Recognition of Ten1 by a Helical Minibinder

An arginine projected from a β-strand of Ten1, a subunit of the telomere-associated CST complex, placing a positive charge beside a largely nonpolar patch. This site, on the protein from Eurotiales, was the target for a 75-residue minibinder.

Target sequence: MNGPPPTRLVFISELRTVPHHSKVRFIGCVTHYDVKSGRLGVEHKRRSPSSTKPTTNDDDNTTTTTTTTVLVDIYHVLNAIKADDLEVGAWLNVFGYVRPEAHASLQGQVYVEATMIINAGAIRIGEYEQTVCDVQEIDRSVARPF

Starting binder: GIEKLVEVIIEIFESEKPLTYEDLEKLVDKLGDEPYTLIEFREAQSIVRSQGYKNEKGNEDVDNFESLVLIKNLQ

Here is the predicted structure of the unmutated complex.
Amino acid sequence: MNGPPPTRLVFISELRTVPHHSKVRFIGCVTHYDVKSGRLGVEHKRRSPSSTKPTTNDDDNTTTTTTTTVLVDIYHVLNAIKADDLEVGAWLNVFGYVRPEAHASLQGQVYVEATMIINAGAIRIGEYEQTVCDVQEIDRSVARPF
Amino acid sequence: GIEKLVEVIIEIFESEKPLTYEDLEKLVDKLGDEPYTLIEFREAQSIVRSQGYKNEKGNEDVDNFESLVLIKNLQ
Repeated sequence: MNGPPPTRLVFISELRTVPHHSKVRFIGCVTHYDVKSGRLGVEHKRRSPSSTKPTTNDDDNTTTTTTTTVLVDIYHVLNAIKADDLEVGAWLNVFGYVRPEAHASLQGQVYVEATMIINAGAIRIGEYEQTVCDVQEIDRSVARPF
Repeated sequence: GIEKLVEVIIEIFESEKPLTYEDLEKLVDKLGDEPYTLIEFREAQSIVRSQGYKNEKGNEDVDNFESLVLIKNLQ
């Protein structure tokens, strides 16, 4: 008796690597809204250790910040979205499906077709990053019951 | 223990209609201030499934519920 595949908690940077049409959830910060396309730009600035981290007393100087942006199609959730959710700087919890871009010039790129968007408020982003890692590790290690 | 978490997840499965964000927030409030770990969440889900709760609506509502619990823990 199998239900639908579990929703995958991912970083935005990982969206290009999940199977197309997978259901995902992630958090990101609104960068822009394109009214014509109905797509919301959402980003996550992720700190990572530099590849050259042999000298450890200066972590901040060796940290690389990577920003990845994804377009989120909000057509199916327009009835639930509030103006505050579209403001630049809003943090959103996004649930949706990863879709391949159809245009040939965008081959290999993806967008997210949202099924639910929830304003995440003031989020502690460093703890969010650790939590995603922990969830992913547990989900790899333990069969998810549904 | 995780008995309250199990109880709330069962309530999600017993709902006849997909839960709205407002519905899910009320269920998060029922957990009180206790910060459940992800391992505890997975244990509770296993218990609920073993009691026969398995349907597509309930599974998706529990996924949404988990995310709200996670987000509130990070605020």

In the starting model, binder helix 4 crossed that arginine, R25, and the target strands bearing N93, F95 and I118. Binder helix 3 met a target helix at V135 and I138, along with the target's tail, R144 to F146.

All structures and effects described here were computed, and none was measured by experiment. Each design was made from, and compared with, the best design up to that point, called the template.

(1) S46→P replaced a serine in binder helix 3 that rested against target P145. The replacement was predicted to weaken binding, and the starting binder remained the template. The variant could not be placed reliably on the target. Proline lacks the amide hydrogen needed within a helix, so it may have distorted the segment facing the tail.

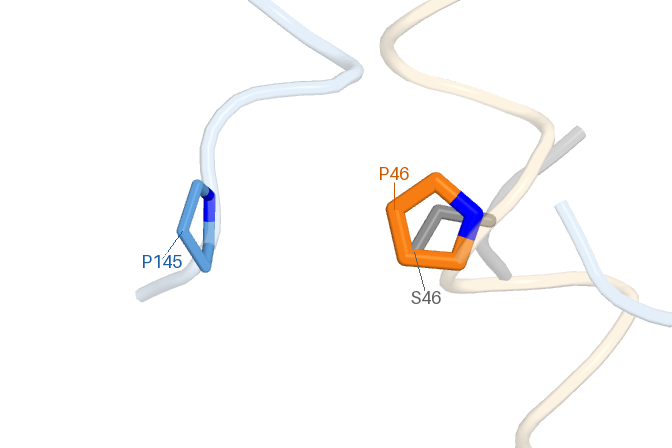
S46→P beside target P145, with the old side chain in gray, the new one in orange and the target in blue. The close-ups each come from a single predicted structure, whose polar contacts are dashed; the text goes by what most predictions agree on, which may be fewer bonds.

(2) S67→D and L74→R were made together in helix 4. S67 had touched target R25 and F95 and hydrogen-bonded to N93, while L74 had lain against I123, E127 and Y128, its backbone bonded to R124. Predicted binding worsened, and the pair was dropped. No dependable model of the complex emerged. Burying a carboxylate beside F95 could have been costly, but the two effects could not be separated.

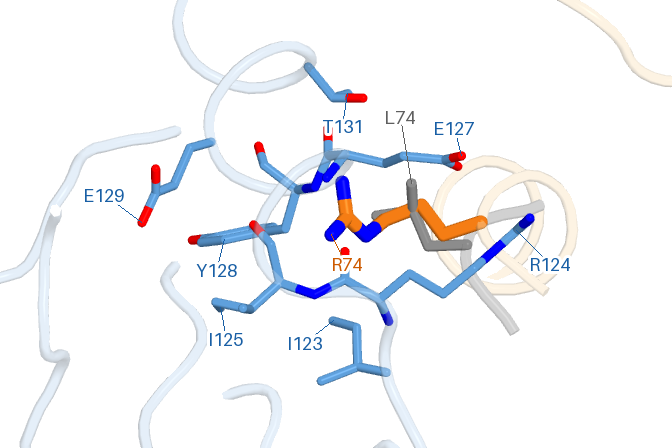
L74→R near target I123, R124, E127 and Y128, with the variant laid onto the earlier design's pose.

(3) Q45→R altered a helix 3 glutamine that leaned on target P145 and F146. The modelled interaction suffered, and the template was kept. The arginine's contacts were uncertain, although a longer, cationic side chain may have been ill suited to a tail that already carried R144.

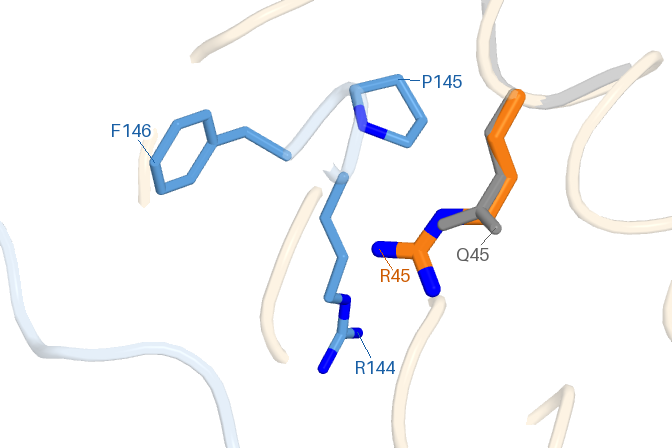
Q45→R beside target R144, P145 and F146.

(4) S67→L exchanged the small helix 4 residue lying among target R25, N93 and F95. Compared with the template, it produced far looser predicted binding and was set aside. The binder had no well-defined position. Leucine removed a hydroxyl and added bulk, probably more than would fit where the helix approached the sheet.

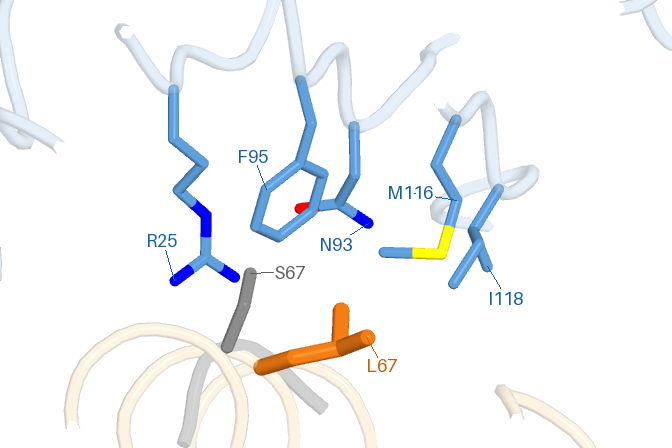
S67→L among target R25, N93, F95, M116 and I118.

(5) E56→K reversed the charge of a residue early in helix 4 that touched target P4. In silico, the replacement looked neutral, and it was not adopted. The lysine found no lasting partner. Target F146 met binder V48 in place of V62, and binder E66 lost its salt bridge to target R144. Position 56 appeared to be peripheral, with little preference for either charge.

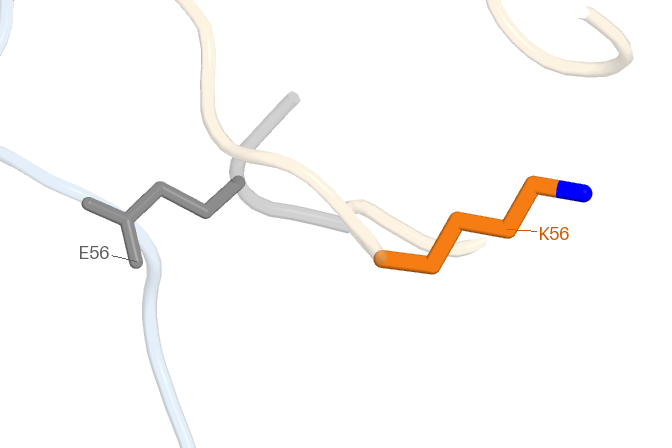
E56→K, with the old binder laid onto the new pose and no target residue near enough to draw.

(6) E66→I removed the helix 4 carboxylate that formed salt bridges with target R25 and R144. With this replacement, the complex was expected to be far less stable, so the glutamate stayed. No trustworthy arrangement was found for the variant. A nonpolar side chain presumably left the two arginines without their shared countercharge.

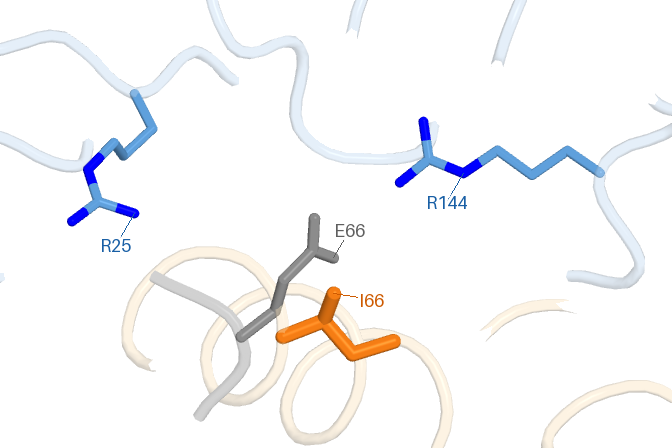
E66→I beside target R25 and R144.

(7) L74→D put an acid at the end of helix 4, where leucine had contacted target I123, E127 and Y128 and made backbone hydrogen bonds with R124. It left predicted binding about unchanged and was not carried forward. The aspartate instead touched and hydrogen-bonded to target T131. Among other shifts, binder Q45 and N64 gained hydrogen bonds to the target's F146 backbone and K23, respectively, while S67 lost its bond to N93. Gains and losses may have cancelled.

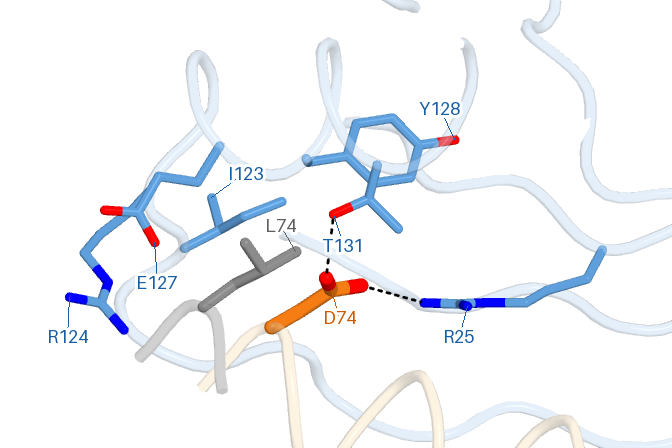
L74→D near target I123, R124, E127, Y128 and T131.

(8) S46→A and E66→D trimmed two binder side chains, the serine against target P145 and the glutamate bridging R25 and R144. Computed binding declined, and neither was kept. The bound geometry was unresolved. Aspartate retained the charge but may have lacked the reach to serve the arginines, though the loss of the serine hydroxyl could also have contributed.

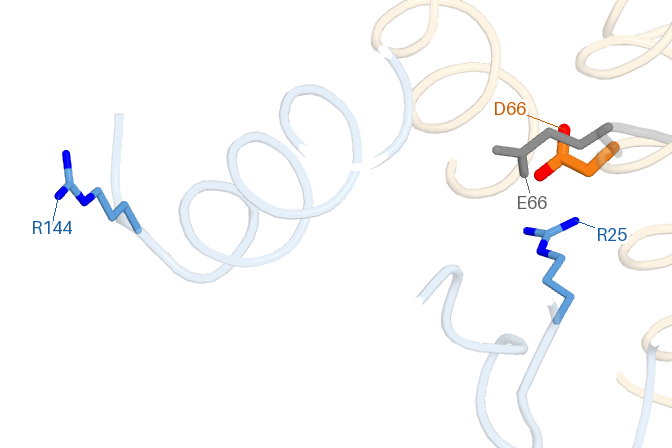
E66→D beside target R25 and R144.

(9) I71→Y introduced an aromatic ring in helix 4, where isoleucine had met target I27 and N93. The predicted interaction was essentially unaffected, and the template stood. Tyrosine retained only the contact with N93, and hydrogen bonds from binder S67 to target N93 and from binder Q75 to the A120 backbone disappeared. The contacts did not explain why these losses cost so little.

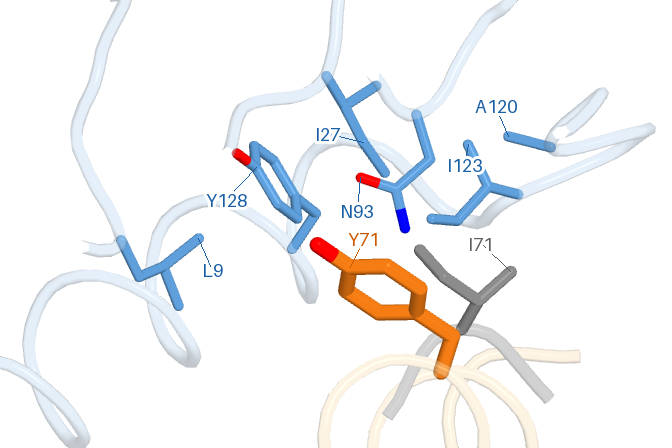
I71→Y among target I27, N93, A120 and Y128.

(10) R49→L replaced a helix 3 arginine lying against target P145 and F146. It gave computed binding equivalent to the template's and was not retained. Leucine touched the same two residues, which suggested that the arginine had contributed through its hydrocarbon stem more than its charge.

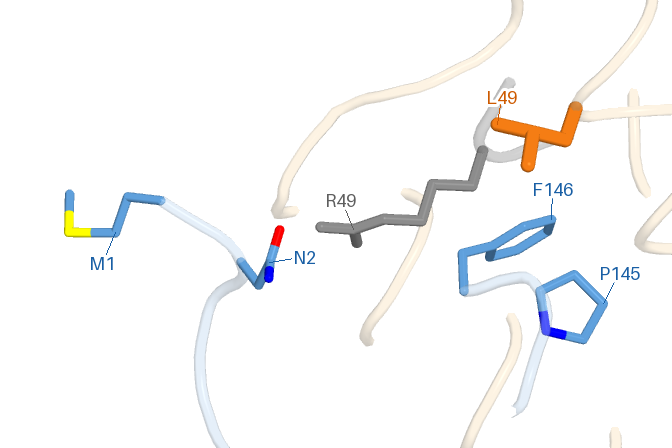
R49→L near target M1, N2, P145 and F146.

(11) S67→K placed a long, basic side chain at the serine's position beside target R25, N93 and F95. By computation it looked like a large downgrade, and it was discarded. The lysine's contacts could not be assigned. Repulsion from R25 was possible, but uncharged leucine had fared similarly, pointing to size as the shared problem.

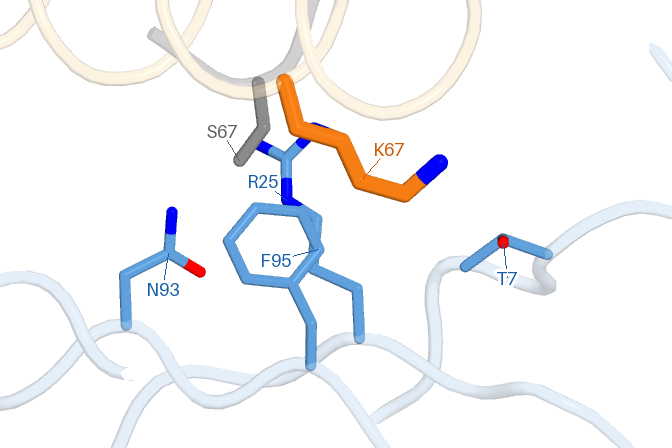
S67→K among target T7, R25, N93 and F95.

(12) L68→F enlarged the helix 4 leucine that sat on target I118. The resulting complex was expected to be less stable, and leucine was kept. The variant had no reliable docking geometry. Both side chains were hydrophobic, so the likelier difficulty was fitting a broad, rigid ring against the sheet.

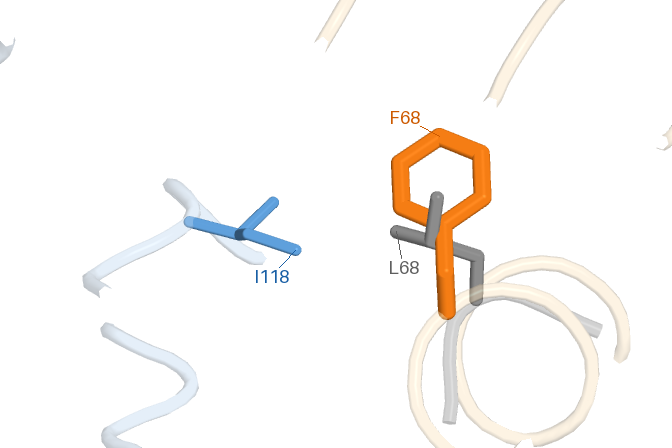
L68→F beside target I118.

(13) N64→V and S67→L made successive turns of helix 4 more hydrophobic. N64 had touched target F95 and M116, and S67 had met R25, N93 and F95. The pair greatly weakened predicted binding and was rejected. No credible placement was obtained. S67→L alone had caused a large loss, so the effect of the valine remained unknown.

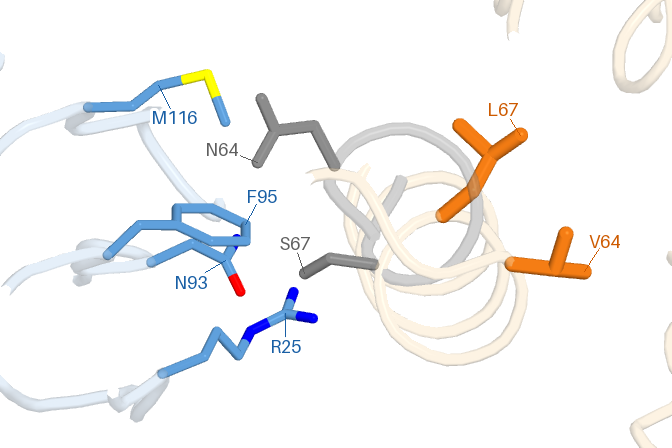
S67→L and N64→V over target R25, N93, F95 and M116.

(14) Q45→I substituted a branched hydrocarbon for the helix 3 glutamine against target P145 and F146. Modelled binding worsened, leaving the template as it was. The new contacts were indeterminate. Since neither arginine nor isoleucine had served as well, the position may have suited a neutral, flexible, polar side chain.

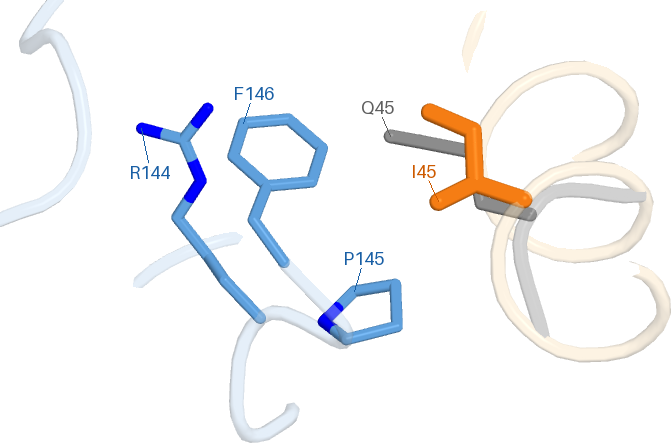
Q45→I beside target R144, P145 and F146.

(15) R42→E reversed a charge in helix 3. The arginine had formed a salt bridge with target D139 and leaned on R144, close to the like charges of both R144 and R25. The computed interaction suffered, and the arginine was retained. The variant's position on the target was unclear. Any attraction to the target arginines was probably outweighed by trading the D139 salt bridge for repulsion.

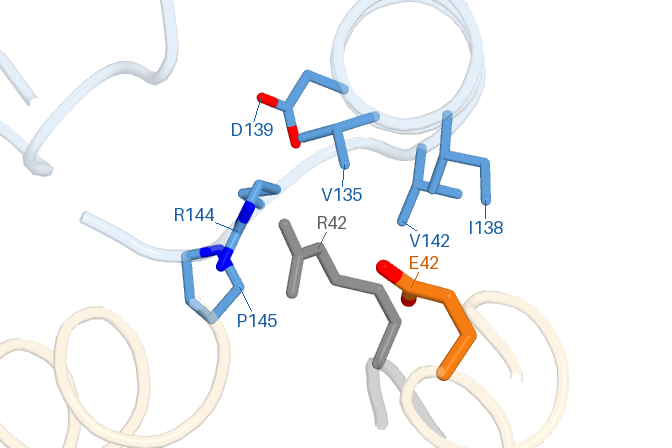
R42→E near target V135, I138, D139 and R144.

(16) L38→I moved the branch point of a helix 3 side chain that nestled against target V135 and I138. Relative to the template, it produced far tighter predicted binding, and this design became the new template. Isoleucine kept the same two partners. Elsewhere, binder L24 reached target M116, and the hydrogen bond of binder S67 moved from N93 to R25. The β-branched shape may have seated the whole binder better, although such modest contact changes did not fully explain the size of the gain.

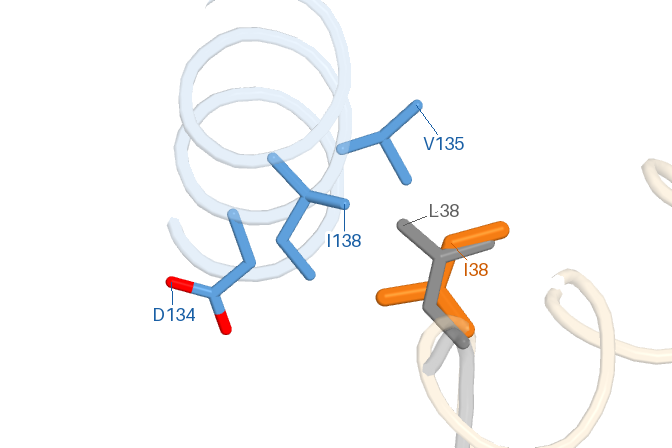
L38→I against target D134, V135 and I138.

(17) L74→K was made in the template carrying I38, where the leucine touched target E127 and Y128 and shared a backbone hydrogen bond with R124. In silico it looked like an upgrade, and this design took over as the template. Lysine preserved those contacts and added a salt bridge to E127, while binder I71 shifted from target I27 to A120. The lysine's methylenes probably stood in for leucine as its amine paired with the acid.

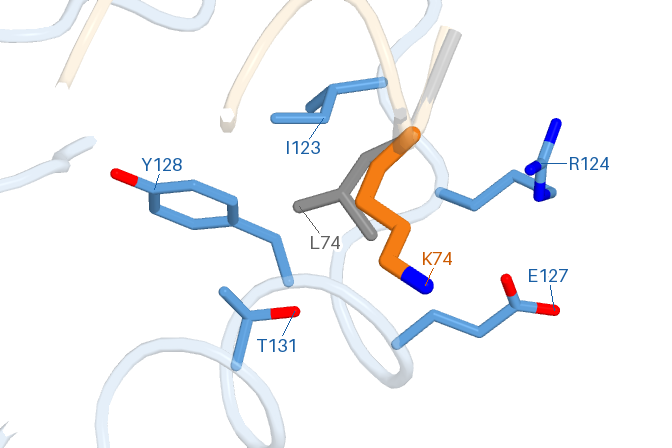
L74→K near target I123, R124, E127, Y128 and T131.

(18) Y21→A and K74→L were combined. The helix 2 tyrosine had rested on target I118, and the lysine had contacted R124, E127 and Y128. With both replacements, the complex was expected to be more stable, and both were adopted. A21 touched target M116 as well as I118, and binder E25 also reached I118. L74 kept the lysine's contacts except the salt bridge. Binder I71 returned to target I27 from N93 and A120, and binder N64 left M116. This design differed from design 16 only by Y21→A, so the alanine accounted for its advantage over that design, probably by letting helix 2 settle nearer the sheet.

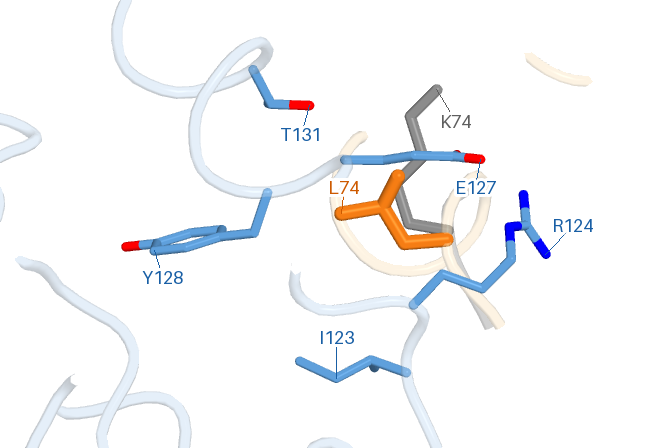
K74→L near target I123, R124, E127, Y128 and T131.

Design 18 was the best overall. It differed from the starting binder by Y21→A and L38→I, was predicted to bind far better, and had a confidently modelled interface.

Final binder: GIEKLVEVIIEIFESEKPLTAEDLEKLVDKLGDEPYTIIEFREAQSIVRSQGYKNEKGNEDVDNFESLVLIKNLQ

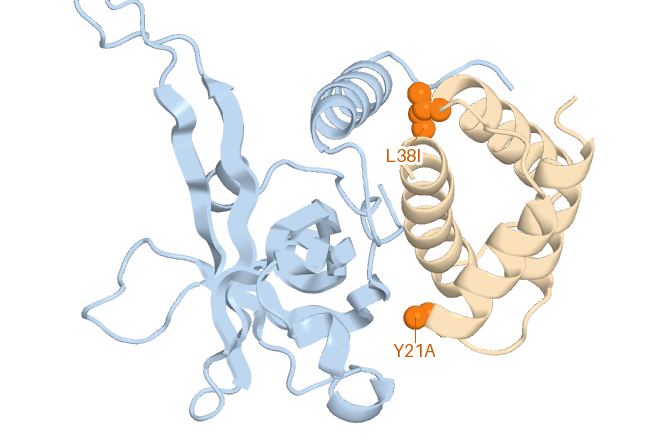
The whole final complex, with the target in pale blue, the binder in pale orange and the side chains that differ from the start as orange spheres.

The predictions favored a binder that laid helix 4 closely across the target sheet and surrounded R25 with polar partners: glutamate at 66 for a salt bridge, a small serine at 67, and the backbone of D63. Binder E60 and D63 also engaged target K23 and T7, though neither was varied. On helix 3, arginine was preferred to glutamate at 42, opposite target D139.

At the nonpolar patches, shape appeared to matter more than bulk. The models favored isoleucine at binder position 38 against target V135 and I138, alanine at 21 against M116 and I118, and leucine at 68 against I118. Positions 49, 56 and 71 tolerated the replacements tried, and 74 accepted leucine, aspartate or lysine, with lysine beneficial as a single change. The changes most clearly to avoid were bulk at 67 and a nonpolar residue in place of the acid at 66, followed by proline at 46, phenylalanine at 68, charge reversal at 42, and arginine or isoleucine at 45.